# Nanobody variants against an Acidobacteriota ribosomal protein S18-alanine N-acetyltransferase

Target sequence: MKIRQFSTEDVNSLLAIQVKCPAAAGWLDSDYVRLAGYPGGMILVAELETMDPPKVLGFAAFHRVIDEADLGNIAVDPAHQRQGIGRALLREARRRLQAAGAKRVFLEVRESNHSALQLYYSLGFGLQTRRKEYYRDPVEDALVLCWELFPPADLPATPL

Starting nanobody, numbered sequentially along the chain: QVQLQESGGGLVEAGGSLRLSCLGSGLILRLREVGWFRQAPGKEREFVASIGTIFPKTNYADSVKGRFTISRDNAKNTVYLQMSSLKPEDTAVYYCAGDRTGLWTVWGQGTQVTVSS

This is the structural model for those sequences.
Amino acid sequence: MKIRQFSTEDVNSLLAIQVKCPAAAGWLDSDYVRLAGYPGGMILVAELETMDPPKVLGFAAFHRVIDEADLGNIAVDPAHQRQGIGRALLREARRRLQAAGAKRVFLEVRESNHSALQLYYSLGFGLQTRRKEYYRDPVEDALVLCWELFPPADLPATPL
Amino acid sequence: QVQLQESGGGLVEAGGSLRLSCLGSGLILRLREVGWFRQAPGKEREFVASIGTIFPKTNYADSVKGRFTISRDNAKNTVYLQMSSLKPEDTAVYYCAGDRTGLWTVWGQGTQVTVSS
């Protein structure tokens, strides 16, 4: 499995996964293309490269401004879930975002989305706050999570 | 640091239209969402509408659905609220607000909207 940057040829693959994932945001094809072309936009694609043609298994879409980034959408094909694909996408995103100067990543998630919360907490996201009645259809609170990409005091565990 | 400034308020007859603007200073894209709130005399501030600054998301209060439209122009650092079919009960001070950390922590000074019958 390979994690790579999105290209416009991937749009239909992303939409095909998105429609299978009720928890994913319902973005249009133009939304992905616009984000990918915008300064600080980053969309990562998980690809099973051993297939011919290669198969897109999942994606994660981000936007960074200076030292903060946001996760706007993430989905993994249901046929390939619980194989560490979401974790791999987020780990590669961290490496790339750190290299680009990001210190924190934020996201919103439904409080009822226990599988996503389990993933995010396991990676080191922490609860930042709650947004009451943020989601609709149905109405539900969002949890705002923050991932500190560098420990406080910028790695004091290396006091050399 | 992001600052927000509302404009476009005024007096309008019932059934009329008005467009509010929220101009951001600094990097408005550091906000996750920009929203409009309103407060009538003697009432609590209430949510009107919100829009994501980069990601495609809009929300509307039920009282304004179908009458108000929120939009953004990131090149101009501006969020708009197009208000149509205005009613006297829409009379309020309208505030632009920004969410950076999961809370509405950035606020403009407000603009008065008055709808006459």

All structures and binding outcomes described here were computed, not measured.

## P56F+N59V

The CDR2 mutations P56F+N59V were strongly disfavored by the calculation, and the starting design was kept. Binder P56 had rested against target W27 and D31, whereas phenylalanine reached D31 and R34 but missed W27. Position 59 stayed marginal, while binder E33 and K57 each lost a contact with target Y134. Either mutation could have been responsible.

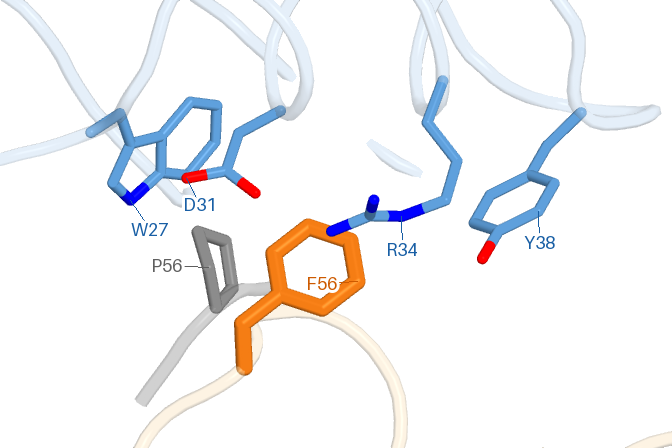
P56F near target W27, D31, R34 and Y38, with the old side chain gray, the new one orange and target residues blue. Here and below, any dashes link polar atoms that lie close in one sampled model; only those that persist from model to model count as bonds in the text.

## L103R

L103R, in CDR3, was predicted to be neutral and was not adopted. Arginine lay against target T129 just as leucine had, suggesting that this contact did not depend on a hydrophobic side chain.

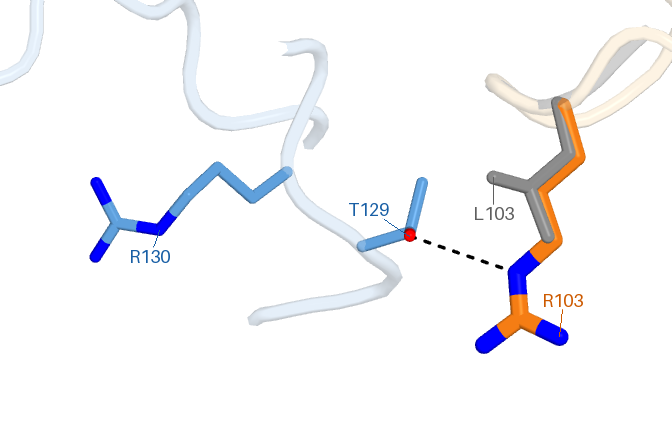
L103R beside target T129 and R130.

## L29E+L31F+I54V

With L29E+L31F+I54V, computed binding went up, making this the best design so far. In CDR1, L29 had only grazed the target, but glutamate hydrogen-bonded to target Y38 and packed against Y38 and H63. Binder residue 31 made no lasting contact in either form, and V54 in CDR2 kept isoleucine's contacts with target Y38 and H63. The new hydrogen bond was a plausible source of the gain, though no mutation was tested alone.

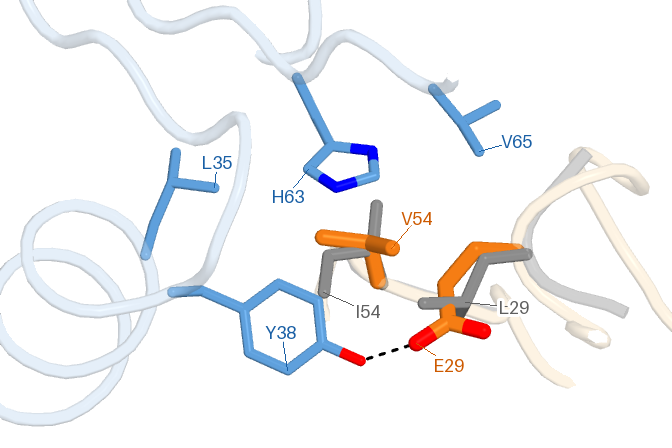
I54V and L29E with target L35, Y38, H63 and V65.

## P56A

Predicted affinity was lower for P56A, which was discarded. Alanine still touched target D31 but lost W27. Proline's compact ring probably provided both a fit against the tryptophan and a constraint on the shape of CDR2.

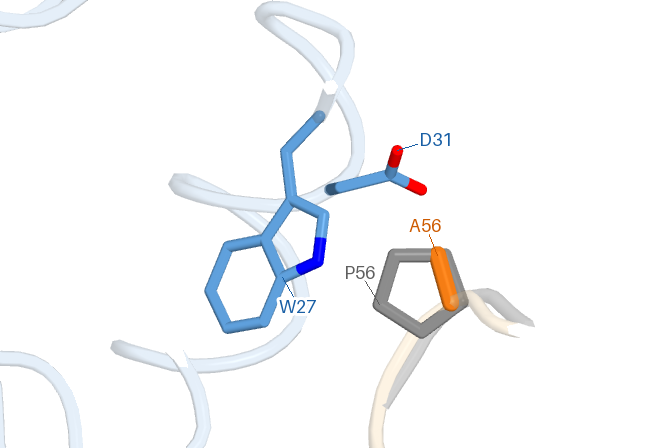
P56A next to target W27 and D31.

## E29L+V54F

E29L+V54F was predicted to be deleterious and was dropped. Restoring leucine at binder position 29 removed the hydrogen bond to target Y38 and the packing around it. F54 added target V65 to its contacts, but binder R30 lost V65 and framework N74 lost its own hydrogen bond to Y38. Extra bulk apparently did not make up for these losses.

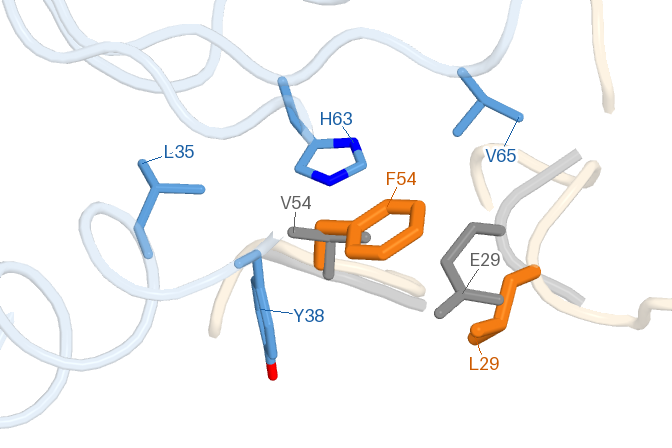
V54F and E29L among target L35, Y38, H63 and V65.

## G52K

The calculation favored G52K, and it became the best design so far. Glycine at this CDR2 position had made no steady contact, whereas lysine formed salt bridges with target D70 and E108. Binder Y60 also gained a backbone hydrogen bond to target R136, and binder W104 met target R131, although binder K57 lost its hydrogen bond to target Y134. A long, positive side chain likely suited the two carboxylates, which binder R32 already engaged.

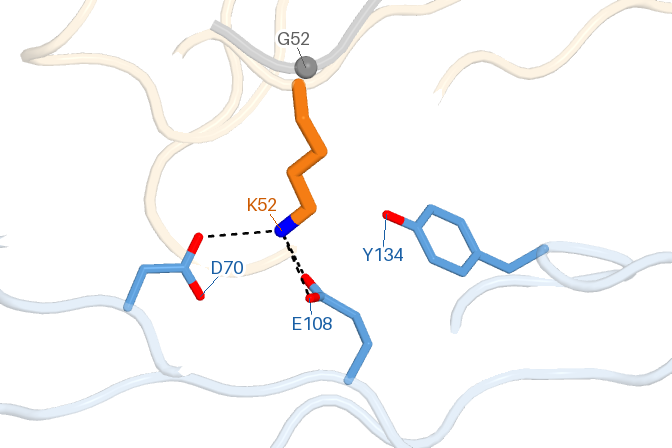
G52K with target D70, E108 and Y134.

## V54L+D99S+G102Q

Computed binding went down with V54L+D99S+G102Q, so the G52K design stayed. Binder L54 extended its packing to target R34 and L35, and Q102 in CDR3 reached target F106. However, D99S removed a salt bridge to target R131, the binder shifted, and its E29 lost the hydrogen bond to target Y38. The lost polar contacts may have outweighed the added packing.

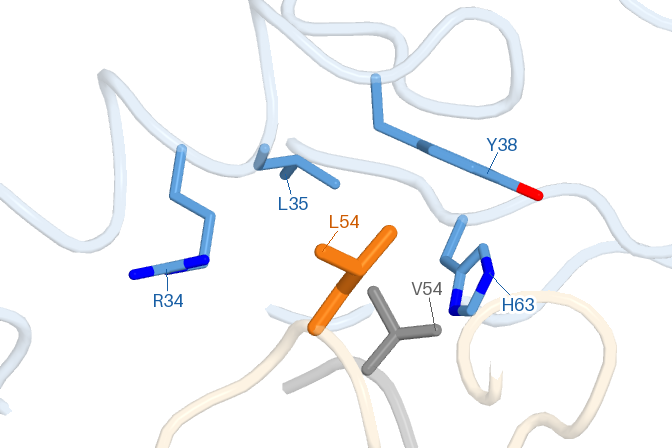
V54L near target R34, L35, Y38 and H63.

## E29L+P56A+R100N

For E29L+P56A+R100N, predicted affinity was much lower, and none of the three was kept. Binder L29 touched target Y38 but could not hydrogen-bond to it, and A56 only brushed target W27 and D31. In CDR3, N100 gave up arginine's salt bridge with target E68. P56A had been unfavorable alone, and the two polar losses probably added to its cost.

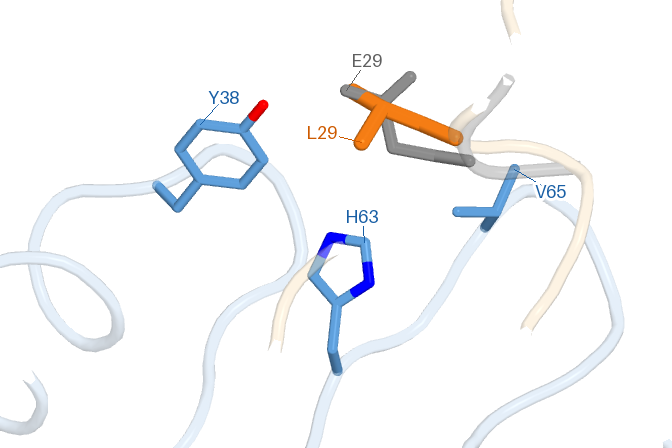
E29L beside target Y38, H63 and V65.

## E33L+L103R

E33L+L103R was predicted to be beneficial and became the best design so far. In CDR1, E33 had formed a salt bridge with target R131 and a hydrogen bond with Y134, but it also sat near the negative E108. Leucine simply packed against R131, while binder K57 and N59 gained hydrogen bonds to the target Y134 backbone.

Binder R103 had no steady contact, and L103R had been neutral in the starting design, so E33L was the likelier contributor. Relief of charge repulsion may have helped, especially since binder D99 still paired with target R131.

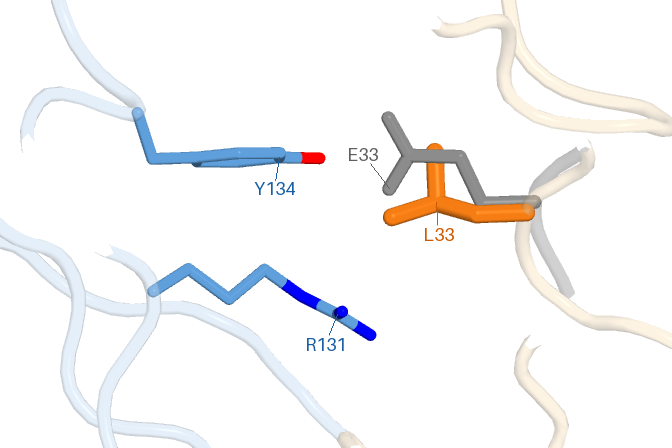
E33L with target R131 and Y134.

## G102Y

G102Y lowered predicted affinity and was not retained. Where glycine had hardly met the target, tyrosine hydrogen-bonded to target D70 and packed against F106, T129, R131 and V144. Meanwhile, binder R32 traded its salt bridge with target E108 for one with E68, and binder E29 lost hold of target Y38. Filling this space seemed to disturb more valuable contacts.

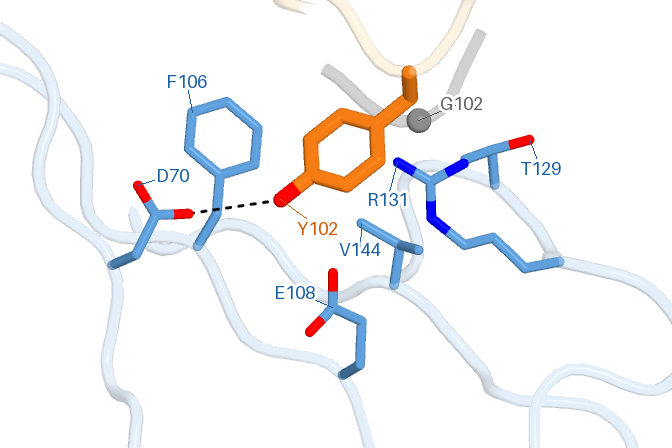
G102Y among target D70, F106, E108, T129, R131 and V144.

## R30G+P56F

Computed binding fell sharply with R30G+P56F, and the variant was set aside. Glycine in CDR1 gave up R30's packing against target I66. Binder F56 touched target R34 in place of W27 and D31, and binder R32 lost its packing on target D70. This echoed the earlier P56F variant, though again the phenylalanine came with another mutation.

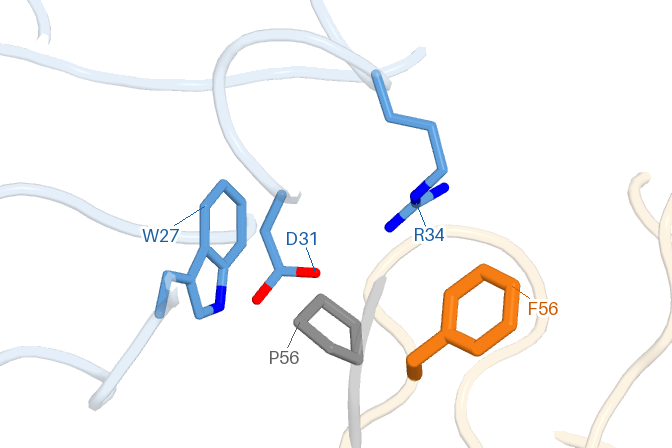
P56F near target W27, D31 and R34.

## R32W

On its own, R32W was predicted to be strongly deleterious, and arginine was kept. Tryptophan packed against target E68, A69, D70 and F106 but could not replace the salt bridges to D70 and E108. This acidic patch appeared to need a positive charge more than a broad aromatic surface, even with binder K52 present.

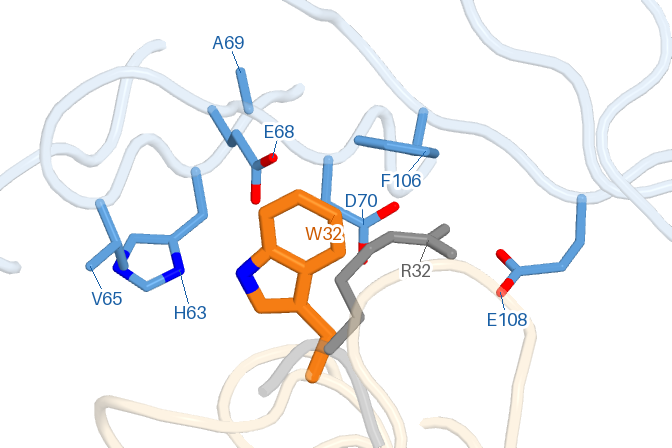
R32W with target H63, V65, E68, A69, D70, F106 and E108.

## L27P+R30V+R32V

The CDR1 variant L27P+R30V+R32V was disfavored by the calculation and went no further. Binder residue 27 had little contact to lose, but V30 no longer reached target I66, and V32 made neither of arginine's salt bridges. Binder K52 also lost its bridge to target D70, which binder R100 picked up. Disruption at the acidic patch was a likely cause, consistent with R32W.

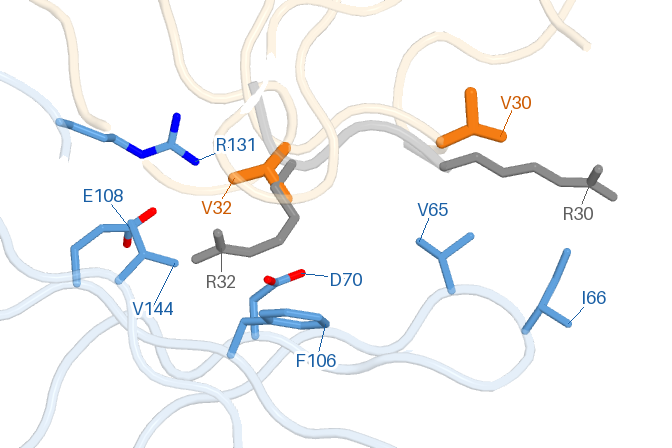
R32V and R30V near target V65, I66, D70, F106, E108, R131 and V144.

## L33N

Predicted affinity dropped with L33N, so leucine stayed. Asparagine only skimmed target R131, against which leucine had packed, and binder N59 lost its hydrogen bond to the target Y134 backbone. Since asparagine is also uncharged, leucine's value probably came from its nonpolar shape as well as its neutrality.

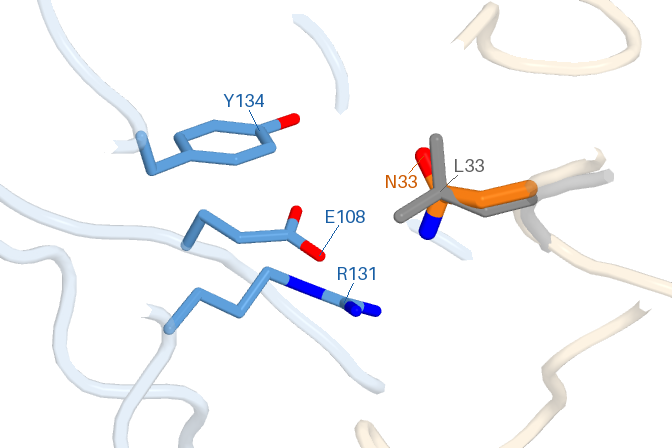
L33N beside target E108, R131 and Y134.

## R32N+K57F+R100K

R32N+K57F+R100K sent computed binding down and was rejected. Binder N32 touched target D70 without salt bridges, and binder K52 again lost its bridge to that residue. F57 kept the packing on target Y134 but not the hydrogen bond to its backbone. K100, though still positive, touched target E68 without forming a salt bridge. Each mutation removed a polar contact, so their costs could not be separated.

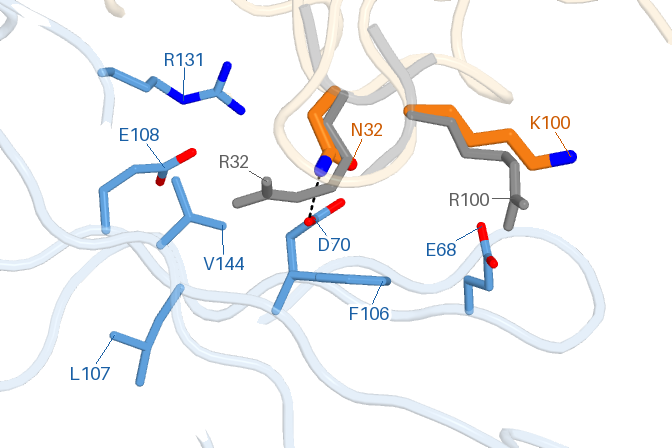
R32N and R100K with target E68, D70, F106, L107, E108, R131 and V144.

## L33V+N59G+T101I

The calculation disfavored L33V+N59G+T101I, leaving the best design so far unchanged. The shorter V33 scarcely reached target R131, and G59 lost both the hydrogen bond and the packing with target Y134. In CDR3, I101 lay against target F106 as threonine had. The two shortened side chains therefore offered the likelier explanation.

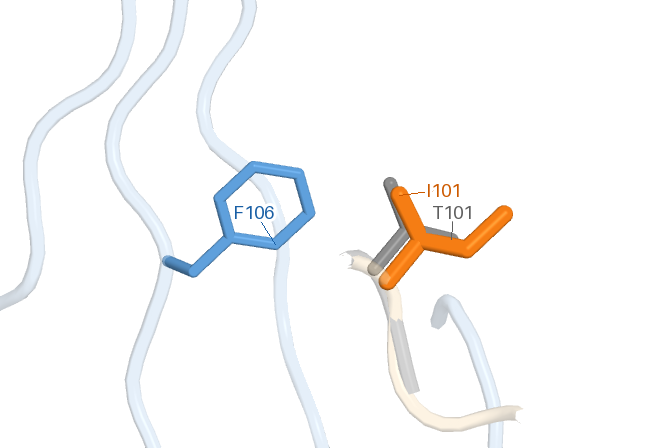
T101I next to target F106.

## R30P+L33F

R30P+L33F had lower predicted affinity and was not carried forward. Binder P30 contacted target V65 instead of I66. F33 spread over target E108, R131 and Y134, while binder R100 lost its packing on target E68. The ring may have been too large, or proline may have distorted CDR1, but the contacts did not settle this.

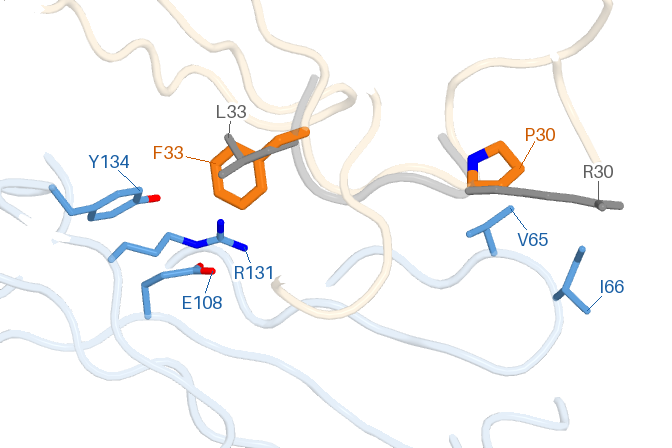
L33F and R30P with target V65, I66, E108, R131 and Y134.

## P56Y+T101Y+G102L

P56Y+T101Y+G102L was heavily disfavored by the calculation and was discarded. Binder Y56 made no steady contact. In CDR3, Y101 hydrogen-bonded to target D67 and E68, and L102 packed against target F106 and Q128. The binder shifted, its E29 losing the hydrogen bond to target Y38 and its L33 leaving target R131. Larger side chains had again gained local contacts while established ones were lost.

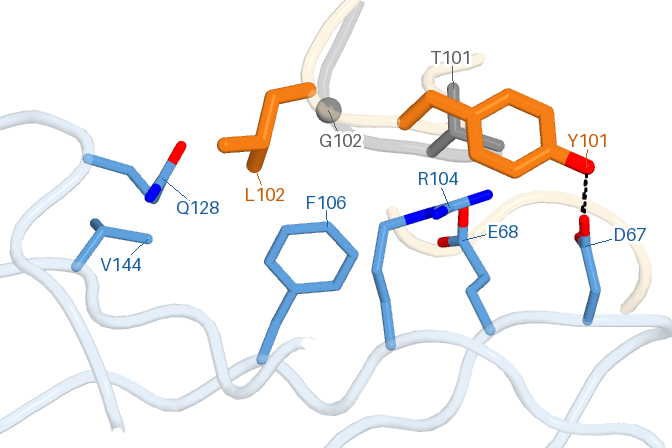
T101Y and G102L near target D67, E68, R104, F106, Q128 and V144, with the old binder overlaid on the new pose.

## The final design

The best design overall carried L29E+L31F+E33L+G52K+I54V+L103R. Its predicted affinity was much higher than that of the starting nanobody, and its interface was modelled with confidence.

Final sequence: QVQLQESGGGLVEAGGSLRLSCLGSGLIERFRLVGWFRQAPGKEREFVASIKTVFPKTNYADSVKGRFTISRDNAKNTVYLQMSSLKPEDTAVYYCAGDRTGRWTVWGQGTQVTVSS

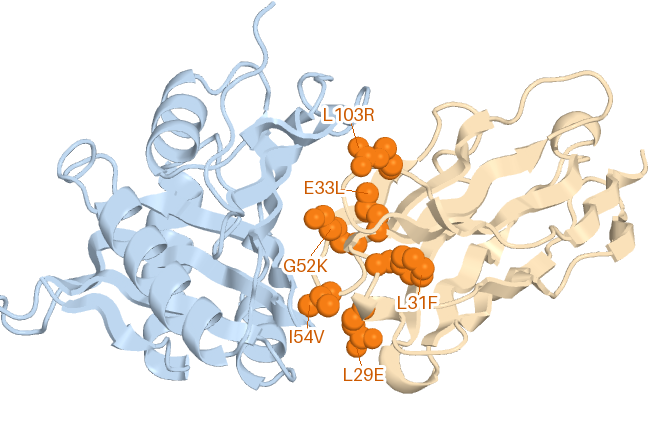
The final complex, with the target pale blue, the binder pale orange and side chains that differ from the start shown as orange spheres.

## What the predictions favored for this target

The predictions favored long, positive side chains at binder positions 32 and 52, both paired with target D70 and E108. Single mutations supported each choice. Binder F55, never mutated, sat among target W27, L35, F62, H63, D70, L71 and G72 and appeared to be the aromatic anchor. Beside it, proline at position 56 was preferred in every comparison.

At binder position 33, a medium-sized nonpolar residue against target R131 fared best. Evidence from combined mutations also pointed to a hydrogen-bonding glutamate at 29 and a compact valine at 54, both facing target Y38 and H63. With the same caveat, it supported keeping binder R30 against target I66, binder K57 and N59 on the target Y134 backbone, and the salt bridges from binder D99 and R100 to target R131 and E68. Binder positions 31 and 103 made no steady contact in the final design.

The changes to avoid, by these predictions, were removing the charge at binder position 32, replacing P56 and enlarging G102. Added bulk often made new contacts, but computed binding tended to fall when these came at the expense of the salt bridges or the hydrogen bond to target Y38.